Side-chain changes in a minibinder against an HxlR-type protein

The starting design was a helical minibinder of 76 residues, modelled against an HTH hxlR-type domain-containing protein from Actinomycetota. All structures and binding effects described here were computed, and none was measured.

Target sequence: MAVLGEPWTALILRDLFIGVTRFDALNAHLGVSRKVLTLRLSRLLDDEIVVKRAYAHRPERFDYILTAKGWQLCDILLAISAWGDQWTTSDAGPPALLHHRRCNHLTTAEIRCSHCGEPLHAADTEVTPLR

Starting binder sequence: DVSEKVKELRRKFEEATTAEALANTLQEAQQYAASKEASAEDKAALEELMEQIFKKAEELGLGYYFIYLMFRMLPQ

Predicted complex (target, then binder):
């Protein structure tokens, strides 16, 4: 996971995930130079994890918007968060709570089989190499 | 000449041996860098410190636990 192994990626995805989408806001929240932020965002643009979206004209101003690929990386981070919340936090609990907007409950990520919809656990799977 | 806050954060970084200590130091660095109190020299030093924190986390093999902390810790 080279992309997710870069901590700047996780920090930027966190900010985009919570709705911080404009360059100046990202820059202020991350506490980094404009040069470093530009470099890291350009890598995410090149990897099609984000796109620029114009929200004003004359002059043009842009948001950075997660693509479907980018949102799926956030889904992976939610799964990592589910594991971390259970196994690596103190008795004080996790550092933040996840709220599911659709059902209006506190929640955690679960992995399900794409075919039958039941919970998918690694112990119940078999890997068949293709090459 | 960096502020006393930057010097304090550098010492915390040098002493940090766990993912949690590194993540806490990173968060404090980000908060100070975003504040009105940080000079331009402070902000440059804090940016360098954040890169050092990332390198130290990699060298210590903290991997996915450090990524978890980065994703879950709220800004400011």
């Amino acid at each position: 996971m080279a992309v997710l192994g870069e901590p700047w990626t996780a920090l930027i995805l966190r900010d985009l995930f919570i709705g911080v989408t404009r360059f100046d806001a990202l820059n202020a929240h991350l506490g980094v130079s404009r040069k470093v932020l530009t470099l890291r965002l350009s890598r995410l643009l090149d990897d099609e994890i984000v796109v620029k979206r114009a929200y004003a004209h004359r002059p043009e101003r842009f948001d950075y918007i997660l693509t479907a690929k980018g949102w799926q990386l956030c889904d992976i981070l939610l799964a990592i968060s589910a594991w971390g919340d259970q196994w690596t936090t103190s008795d004080a609990g996790p550092p933040a709570l996840l709220h599911h907007r659709r059902c209006n409950h506190l929640t955690t990520a679960e992995i399900r089989c794409s075919h039958c919809g039941e919970p998918l656990h690694a112990a119940d799977t078999e890997v068949t190499p293709l090459r | 000449d960096v502020s006393e806050k930057v010097k304090e954060l550098r010492r915390k970084f040098e002493e940090a041996t766990t993912a949690e200590a590194l993540a806490n130091t990173l968060q404090e660095a980000q908060q100070y860098a975003a504040s009105k109190e940080a000079s331009a020299e402070d902000k440059a030093a804090l940016e360098e410190l954040m890169e050092q924190i990332f390198k130290k986390a990699e060298e210590l093999g903290l991997g996915y636990y450090f990524i978890y902390l980065m994703f879950r810790m709220l800004p400011q």

Binder helix 2 placed Q30 and A33 against target L30 and G31. From helix 3, E47 reached target S33, E51 met target W8 and R40, and F54 lay on target P7, W8 and L11. Helix 4 supplied much of the rest: Y68 rested along the target helix from I80 to D85, F71 touched target R14, F17 and L77, and R72 formed a salt bridge with target D85.

Each mutant was built from, and compared with, the reference, meaning the best design up to that point. Residues belong to the binder unless marked as the target's.

1. M50Y+M70L was predicted to stabilize the complex and replaced the starting design as the reference. M50, in helix 3, had only grazed the target, whereas tyrosine packed against target W8, G31 and V32 and hydrogen-bonded to the backbone of that glycine. In helix 4, L70 kept methionine's contact with target L11 and added target P7. Tyrosine offers both a flat ring and a hydroxyl, which plausibly suited a tryptophan beside exposed backbone, but either change could have produced the gain.

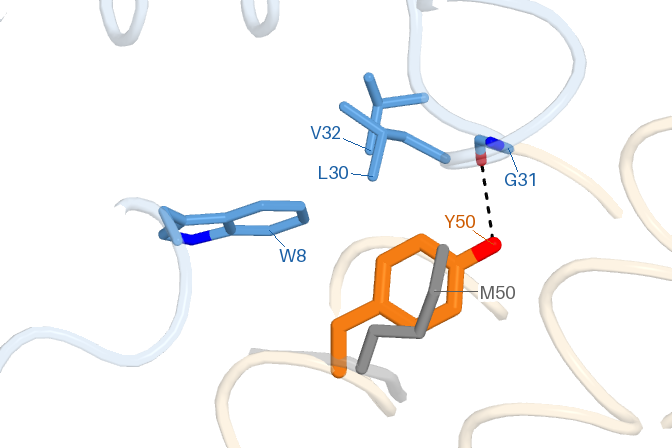
M50Y beside target W8, L30, G31 and V32, with the old side chain in gray, the new one in orange and target residues in blue. Dashes in these pictures mark polar contacts in a single prediction; the text goes by what most predictions agree on, which may be fewer bonds.

2. With E51N+P75D, computed binding went down, and the reference stayed. E51 had made a hydrogen bond to target W8 and a salt bridge to target R40; the shorter, neutral asparagine merely brushed the tryptophan. P75, in the binder's terminal loop, had leaned on target R14, I18 and H29, while aspartate found no lasting partner. Both sites lost contacts, so the cost could not be assigned to one.

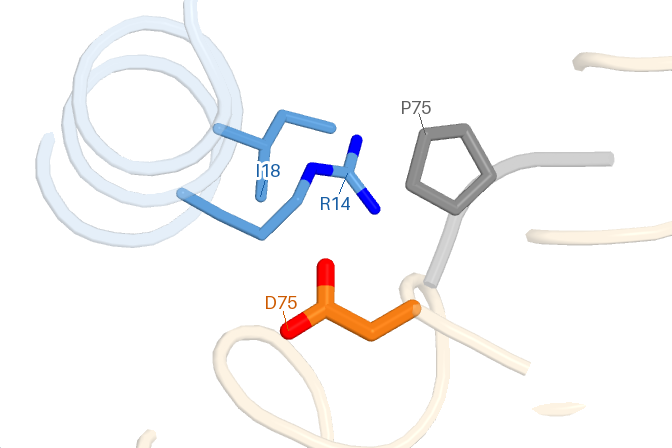
P75D near target R14 and I18, with the old binder laid onto the new pose.

3. A33S+I67A was inferior by the score and was set aside. Serine replaced alanine's packing on target G31 with a hydrogen bond to its backbone. I67, in helix 4, had covered target G5 and P7, but alanine reached only the glycine. The lost nonpolar surface may have outweighed any benefit of the new bond.

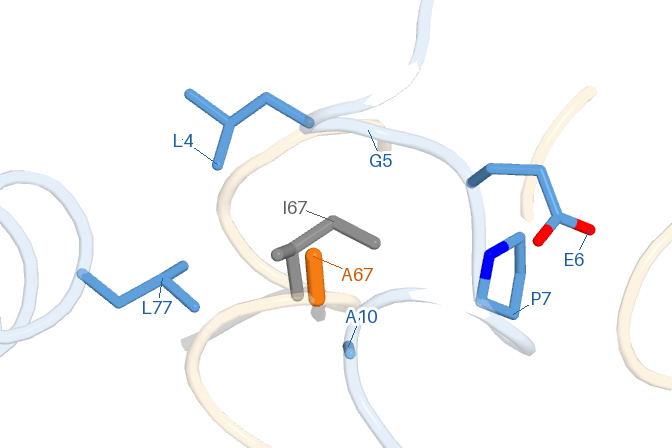
I67A among target L4, G5, E6, P7, A10 and L77.

4. A33S+F54A brought a large predicted loss and was not kept. In the reference, A33 had touched target G31 and F54 had covered target P7 and W8; the mutant could not be placed reliably on the target at all. Since mutant 3 had still docked with A33S, removal of the phenyl ring was the likelier cause. Aromatic rings generally pack well against both proline and tryptophan, and a methyl group covers little of that area.

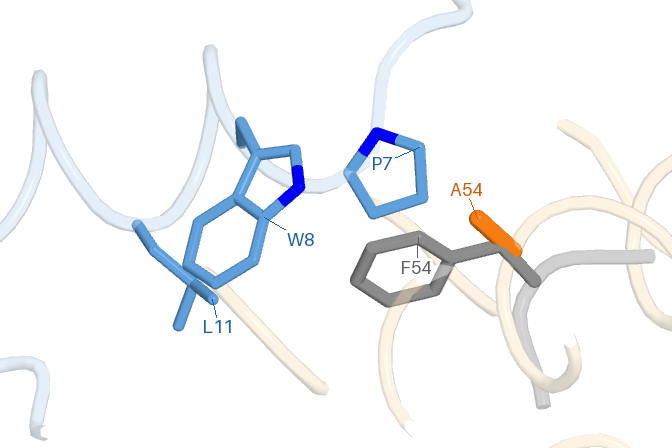
F54A facing target P7, W8 and L11.

5. Y64L left computed binding about the same, so the reference kept its tyrosine. That helix 4 residue had rested on target L4 and G5, while leucine made only glancing contact with target I80. The ring's contacts apparently contributed little at this stage.

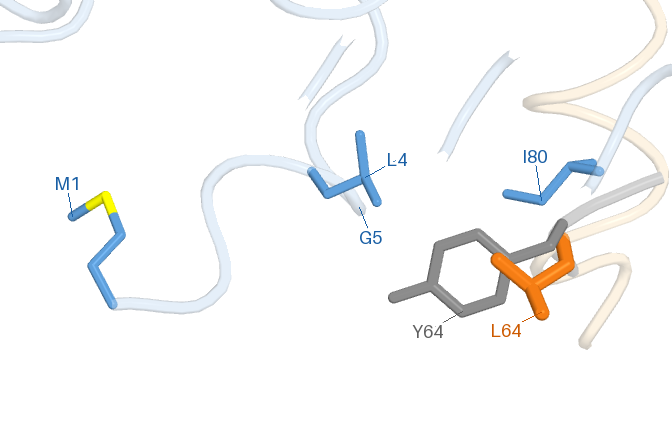
Y64L with target M1, L4, G5 and I80.

6. Y50R+Y65F was predicted to destabilize the complex greatly and was dropped. Y50 had provided packing and a hydrogen bond around target G31, and Y65 had touched target T88. No dependable pose emerged from which to read new contacts. Replacing a ring with a flexible, charged arginine was chemically more drastic than removing a hydroxyl at position 65, although neither was tested alone.

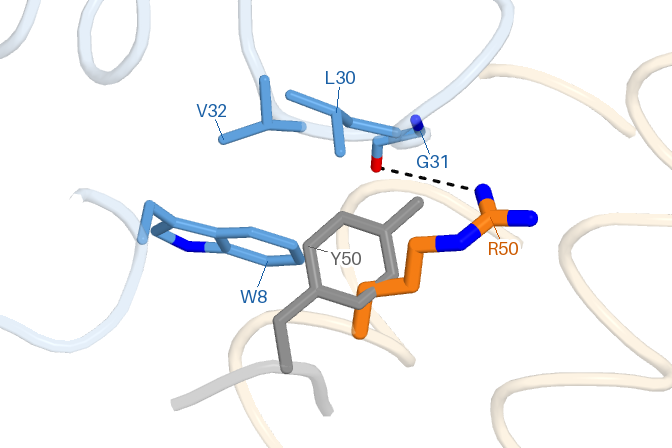
Y50R beside target W8, L30, G31 and V32.

7. L69Y+R72T made the modelled interaction stronger, and both helix 4 changes entered the reference. L69 had lacked a consistent partner, whereas tyrosine hydrogen-bonded to the backbone of target T88 and lay against target P95. Threonine also touched that proline but gave up arginine's other contacts, including the salt bridge to target D85 and a hydrogen bond to the backbone of target A96. Elsewhere, Y64, Y65 and I67 gained packing, while E47 and E51 lost polar contacts. Exposed salt bridges often contribute little because water competes for the charges, which may explain why this trade was favorable.

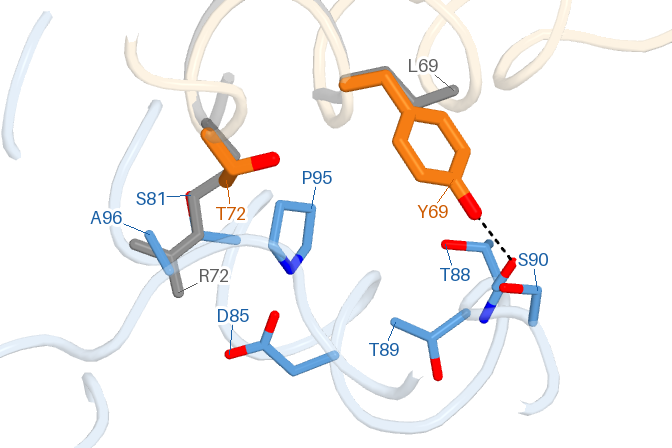
L69Y+R72T near target S81, D85, T88, P95 and A96.

8. F54D was far inferior by the score, leaving the reference unchanged. With the ring gone from target P7 and W8, the binder no longer had a credible docked position. This single change isolated position 54. Aspartate offers little packing surface and is costly to strip of water, so it was probably a poor match for this nonpolar patch.

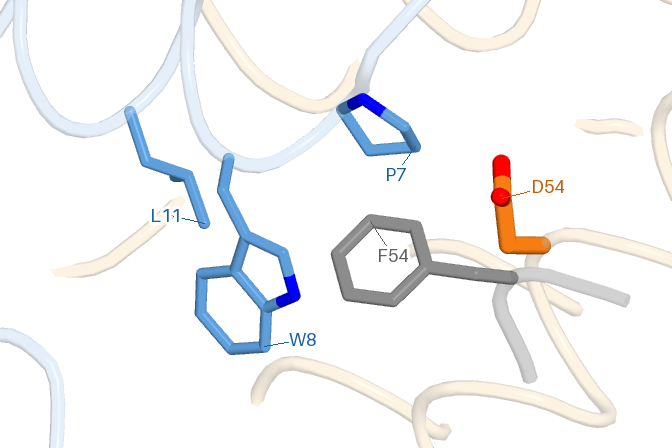
F54D facing target P7, W8 and L11.

9. Computed binding fell steeply with Y50T+L70K, which was discarded. Y50 had engaged target W8 and G31, and L70 had sat on target A10 and L11, but the mutant's placement was too uncertain to interpret. Threonine was presumably too short to stand in for tyrosine, and lysine would have brought a charge to a hydrophobic surface. Either could have been responsible.

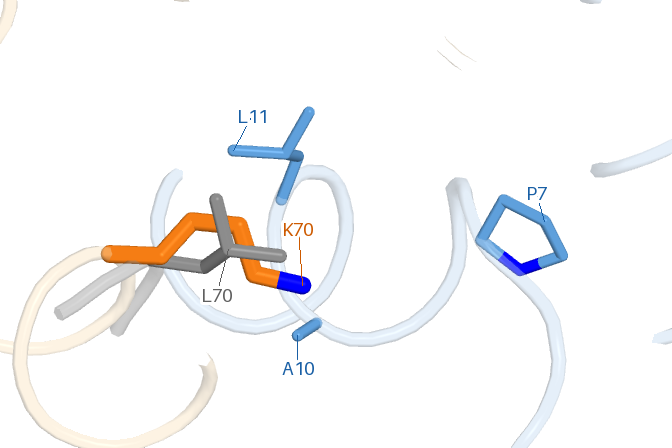
L70K beside target P7, A10 and L11.

10. F54L+E58D gave a predicted loss and was not carried forward. Leucine still contacted target P7 and W8, and neither acid at position 58, also in helix 3, steadily touched the target. Nearby contacts shifted: F66 and I67 gained target P7 and E51 regained its salt bridge, while E47, I67 and L70 lost packing on target S33, L4 and A10, respectively. Leucine may have been only a partial substitute for the broad ring, though an effect of E58D could not be excluded.

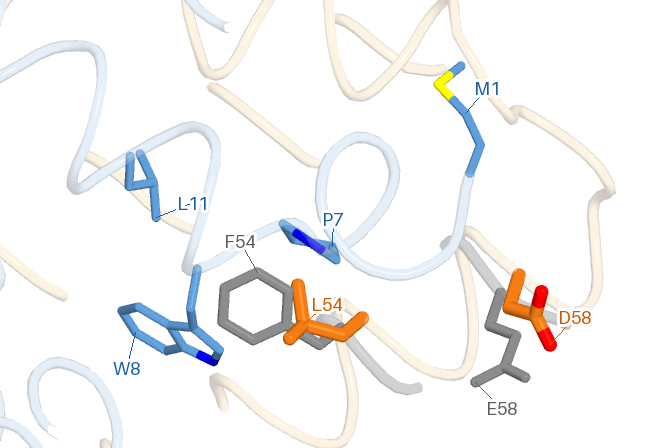
F54L+E58D with target M1, P7, W8 and L11.

11. Y64I produced a large predicted gain and became the reference. Tyrosine had by now been packing on target I80 alone; isoleucine held that contact and added target W83. Its compact side chain, branched close to the backbone, seemed to fit these hydrophobic neighbors. Leucine had made no real difference in mutant 5, suggesting that shape mattered beyond hydrophobicity, although that comparison had used an earlier reference.

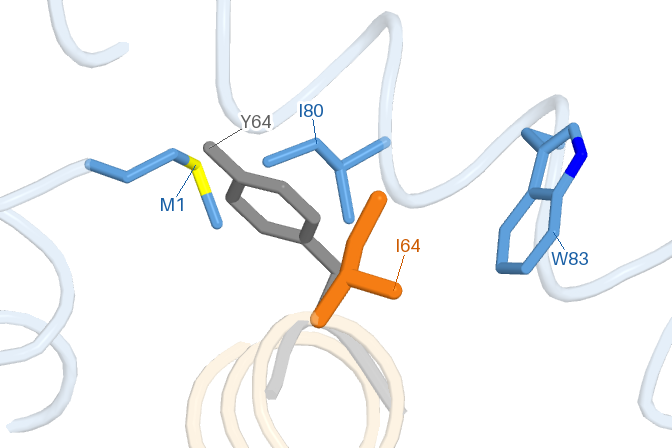
Y64I near target M1, I80 and W83.

12. The modelled interaction got weaker with Y50Q+L70I, and the reference stood. Glutamine hydrogen-bonded to the backbone of target L30 and G31 but lacked tyrosine's packing on target W8 and G31. Isoleucine retained target A10 and L11, added target P7, and bonded through its own backbone to target R14. L26 and E51 also gained contacts, while Q30 and I67 lost some. The added hydrogen bonds did not rescue the mutant, perhaps because ring packing on target W8 was worth more.

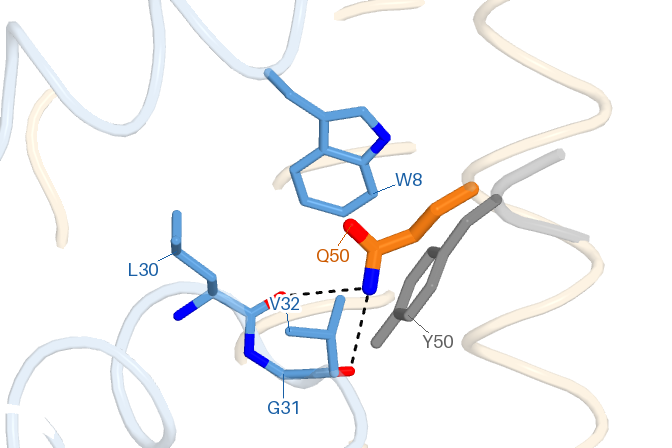
Y50Q beside target W8, L30, G31 and V32.

13. Q30V+F54I was predicted to destabilize the complex severely and was rejected. Valine stayed against target L30 but lost glutamine's hydrogen bond to that residue's backbone, along with its contact with target W8. Isoleucine touched target P7 and W8, as phenylalanine had. The missing amide was one plausible cause, but touching the same residues does not guarantee an equal fit, so F54I may have shared the cost.

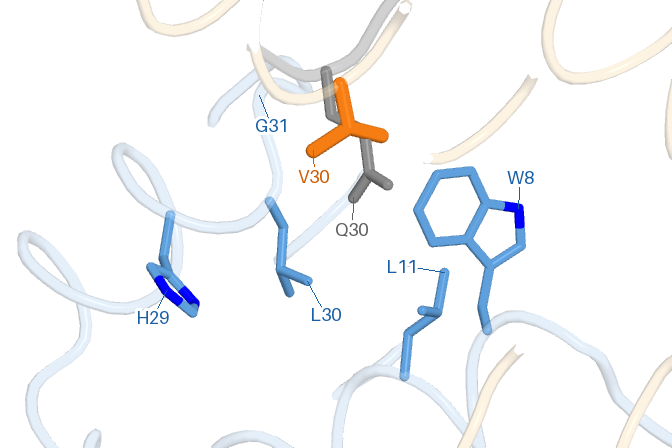
Q30V among target W8, L11, H29, L30 and G31.

14. For F54V+I67L, computed binding dropped sharply, and neither change was retained. Valine kept target P7 but no longer reached target W8, and position 67 moved from target L4 to target A10. Meanwhile Q30 lost target W8, and L70 exchanged target A10 for P7. Uncovering the tryptophan probably hurt, although the rearranged helix 4 contacts may also have contributed.

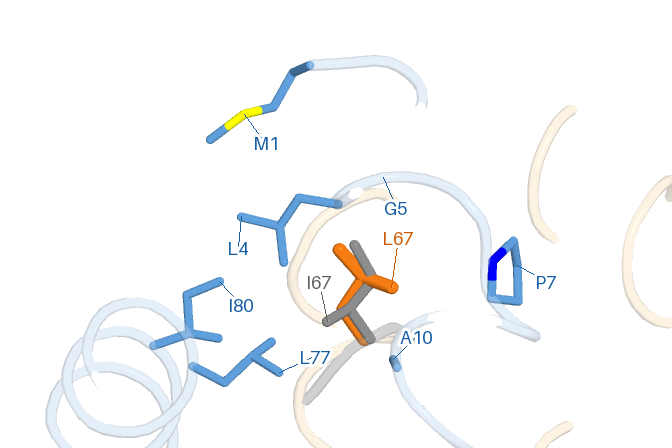
I67L with nearby target residues including L4, G5, P7 and A10.

15. L70F made the modelled interaction much weaker, so leucine remained. The ring kept target L11 but contacted target P7 in place of A10. Elsewhere, Q30 lost target W8 and I67 lost target L4, while E20, L26 and E51 gained contacts. The bulkier side chain may have nudged the binder out of position, but the contacts alone did not explain the size of the loss.

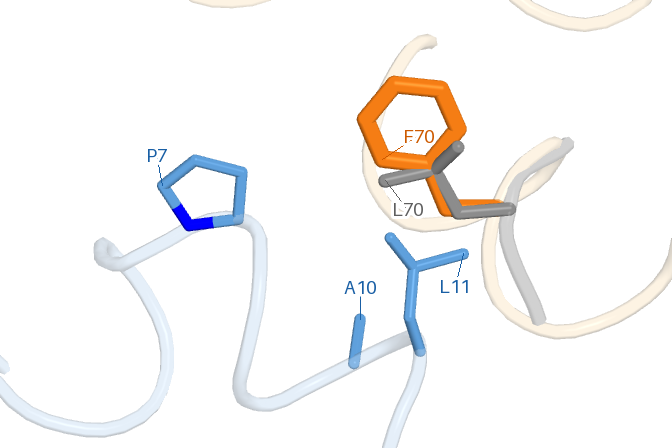
L70F beside target P7, A10 and L11.

16. I64W+P75E came out far inferior by the score and was not adopted. Tryptophan touched target I80 but lost isoleucine's contact with target W83. Glutamate made no persistent contact where proline had rested on target R14 and H29. As in mutant 2, an acid at position 75 failed to pair steadily with the nearby arginine, though its effect was again entangled with a second change.

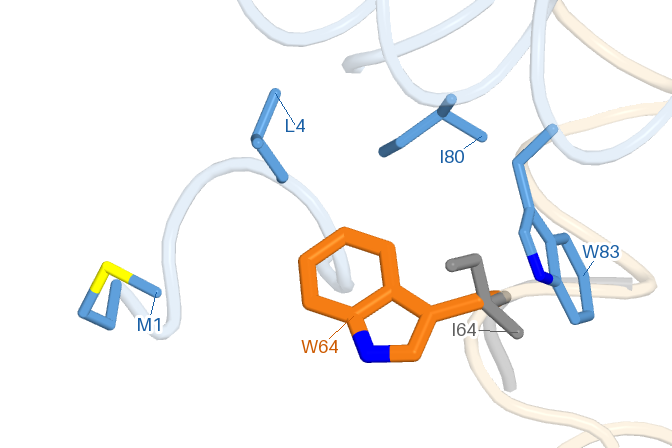
I64W near target M1, L4, I80 and W83.

The best design overall was mutant 11, which carried M50Y+Y64I+L69Y+M70L+R72T. It was far superior to the start by the score, and its interface was predicted with confidence.

Final binder sequence: DVSEKVKELRRKFEEATTAEALANTLQEAQQYAASKEASAEDKAALEELYEQIFKKAEELGLGIYFIYYLFTMLPQ

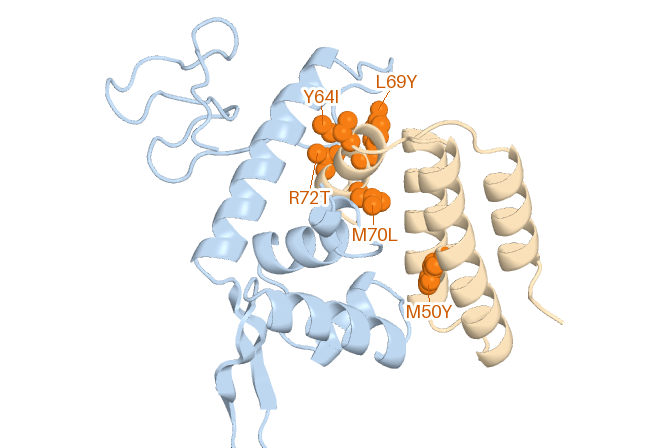
The whole final complex, with the target in pale blue, the binder in pale orange and side chains that differ from the start as orange spheres.

Taken together, the predictions favored aromatic cover around target W8: phenylalanine at binder position 54, and tyrosine at 50, which also bonded to the backbone of target G31. Q30 added packing there and a bond to the backbone of target L30. Along helix 4, they favored medium-sized aliphatic side chains, with isoleucine at 64 against target I80 and W83 and leucine at 70 against target A10 and L11. Y69 and T72 were favored as a pair beside target P95. Y68 and F71 made broad contacts but were never varied, so their importance rested on the modelled structure alone.

The clearest things to avoid, each shown by a single change, were aspartate at 54 and phenylalanine at 70. Paired changes also argued, less directly, against smaller side chains at 54 or 67, nonaromatic ones at 50, valine at 30, tryptophan at 64, lysine at 70 and acids in place of P75. Overall, the predictions favored closely fitted nonpolar packing, supported by hydrogen bonds to the target's loop backbone.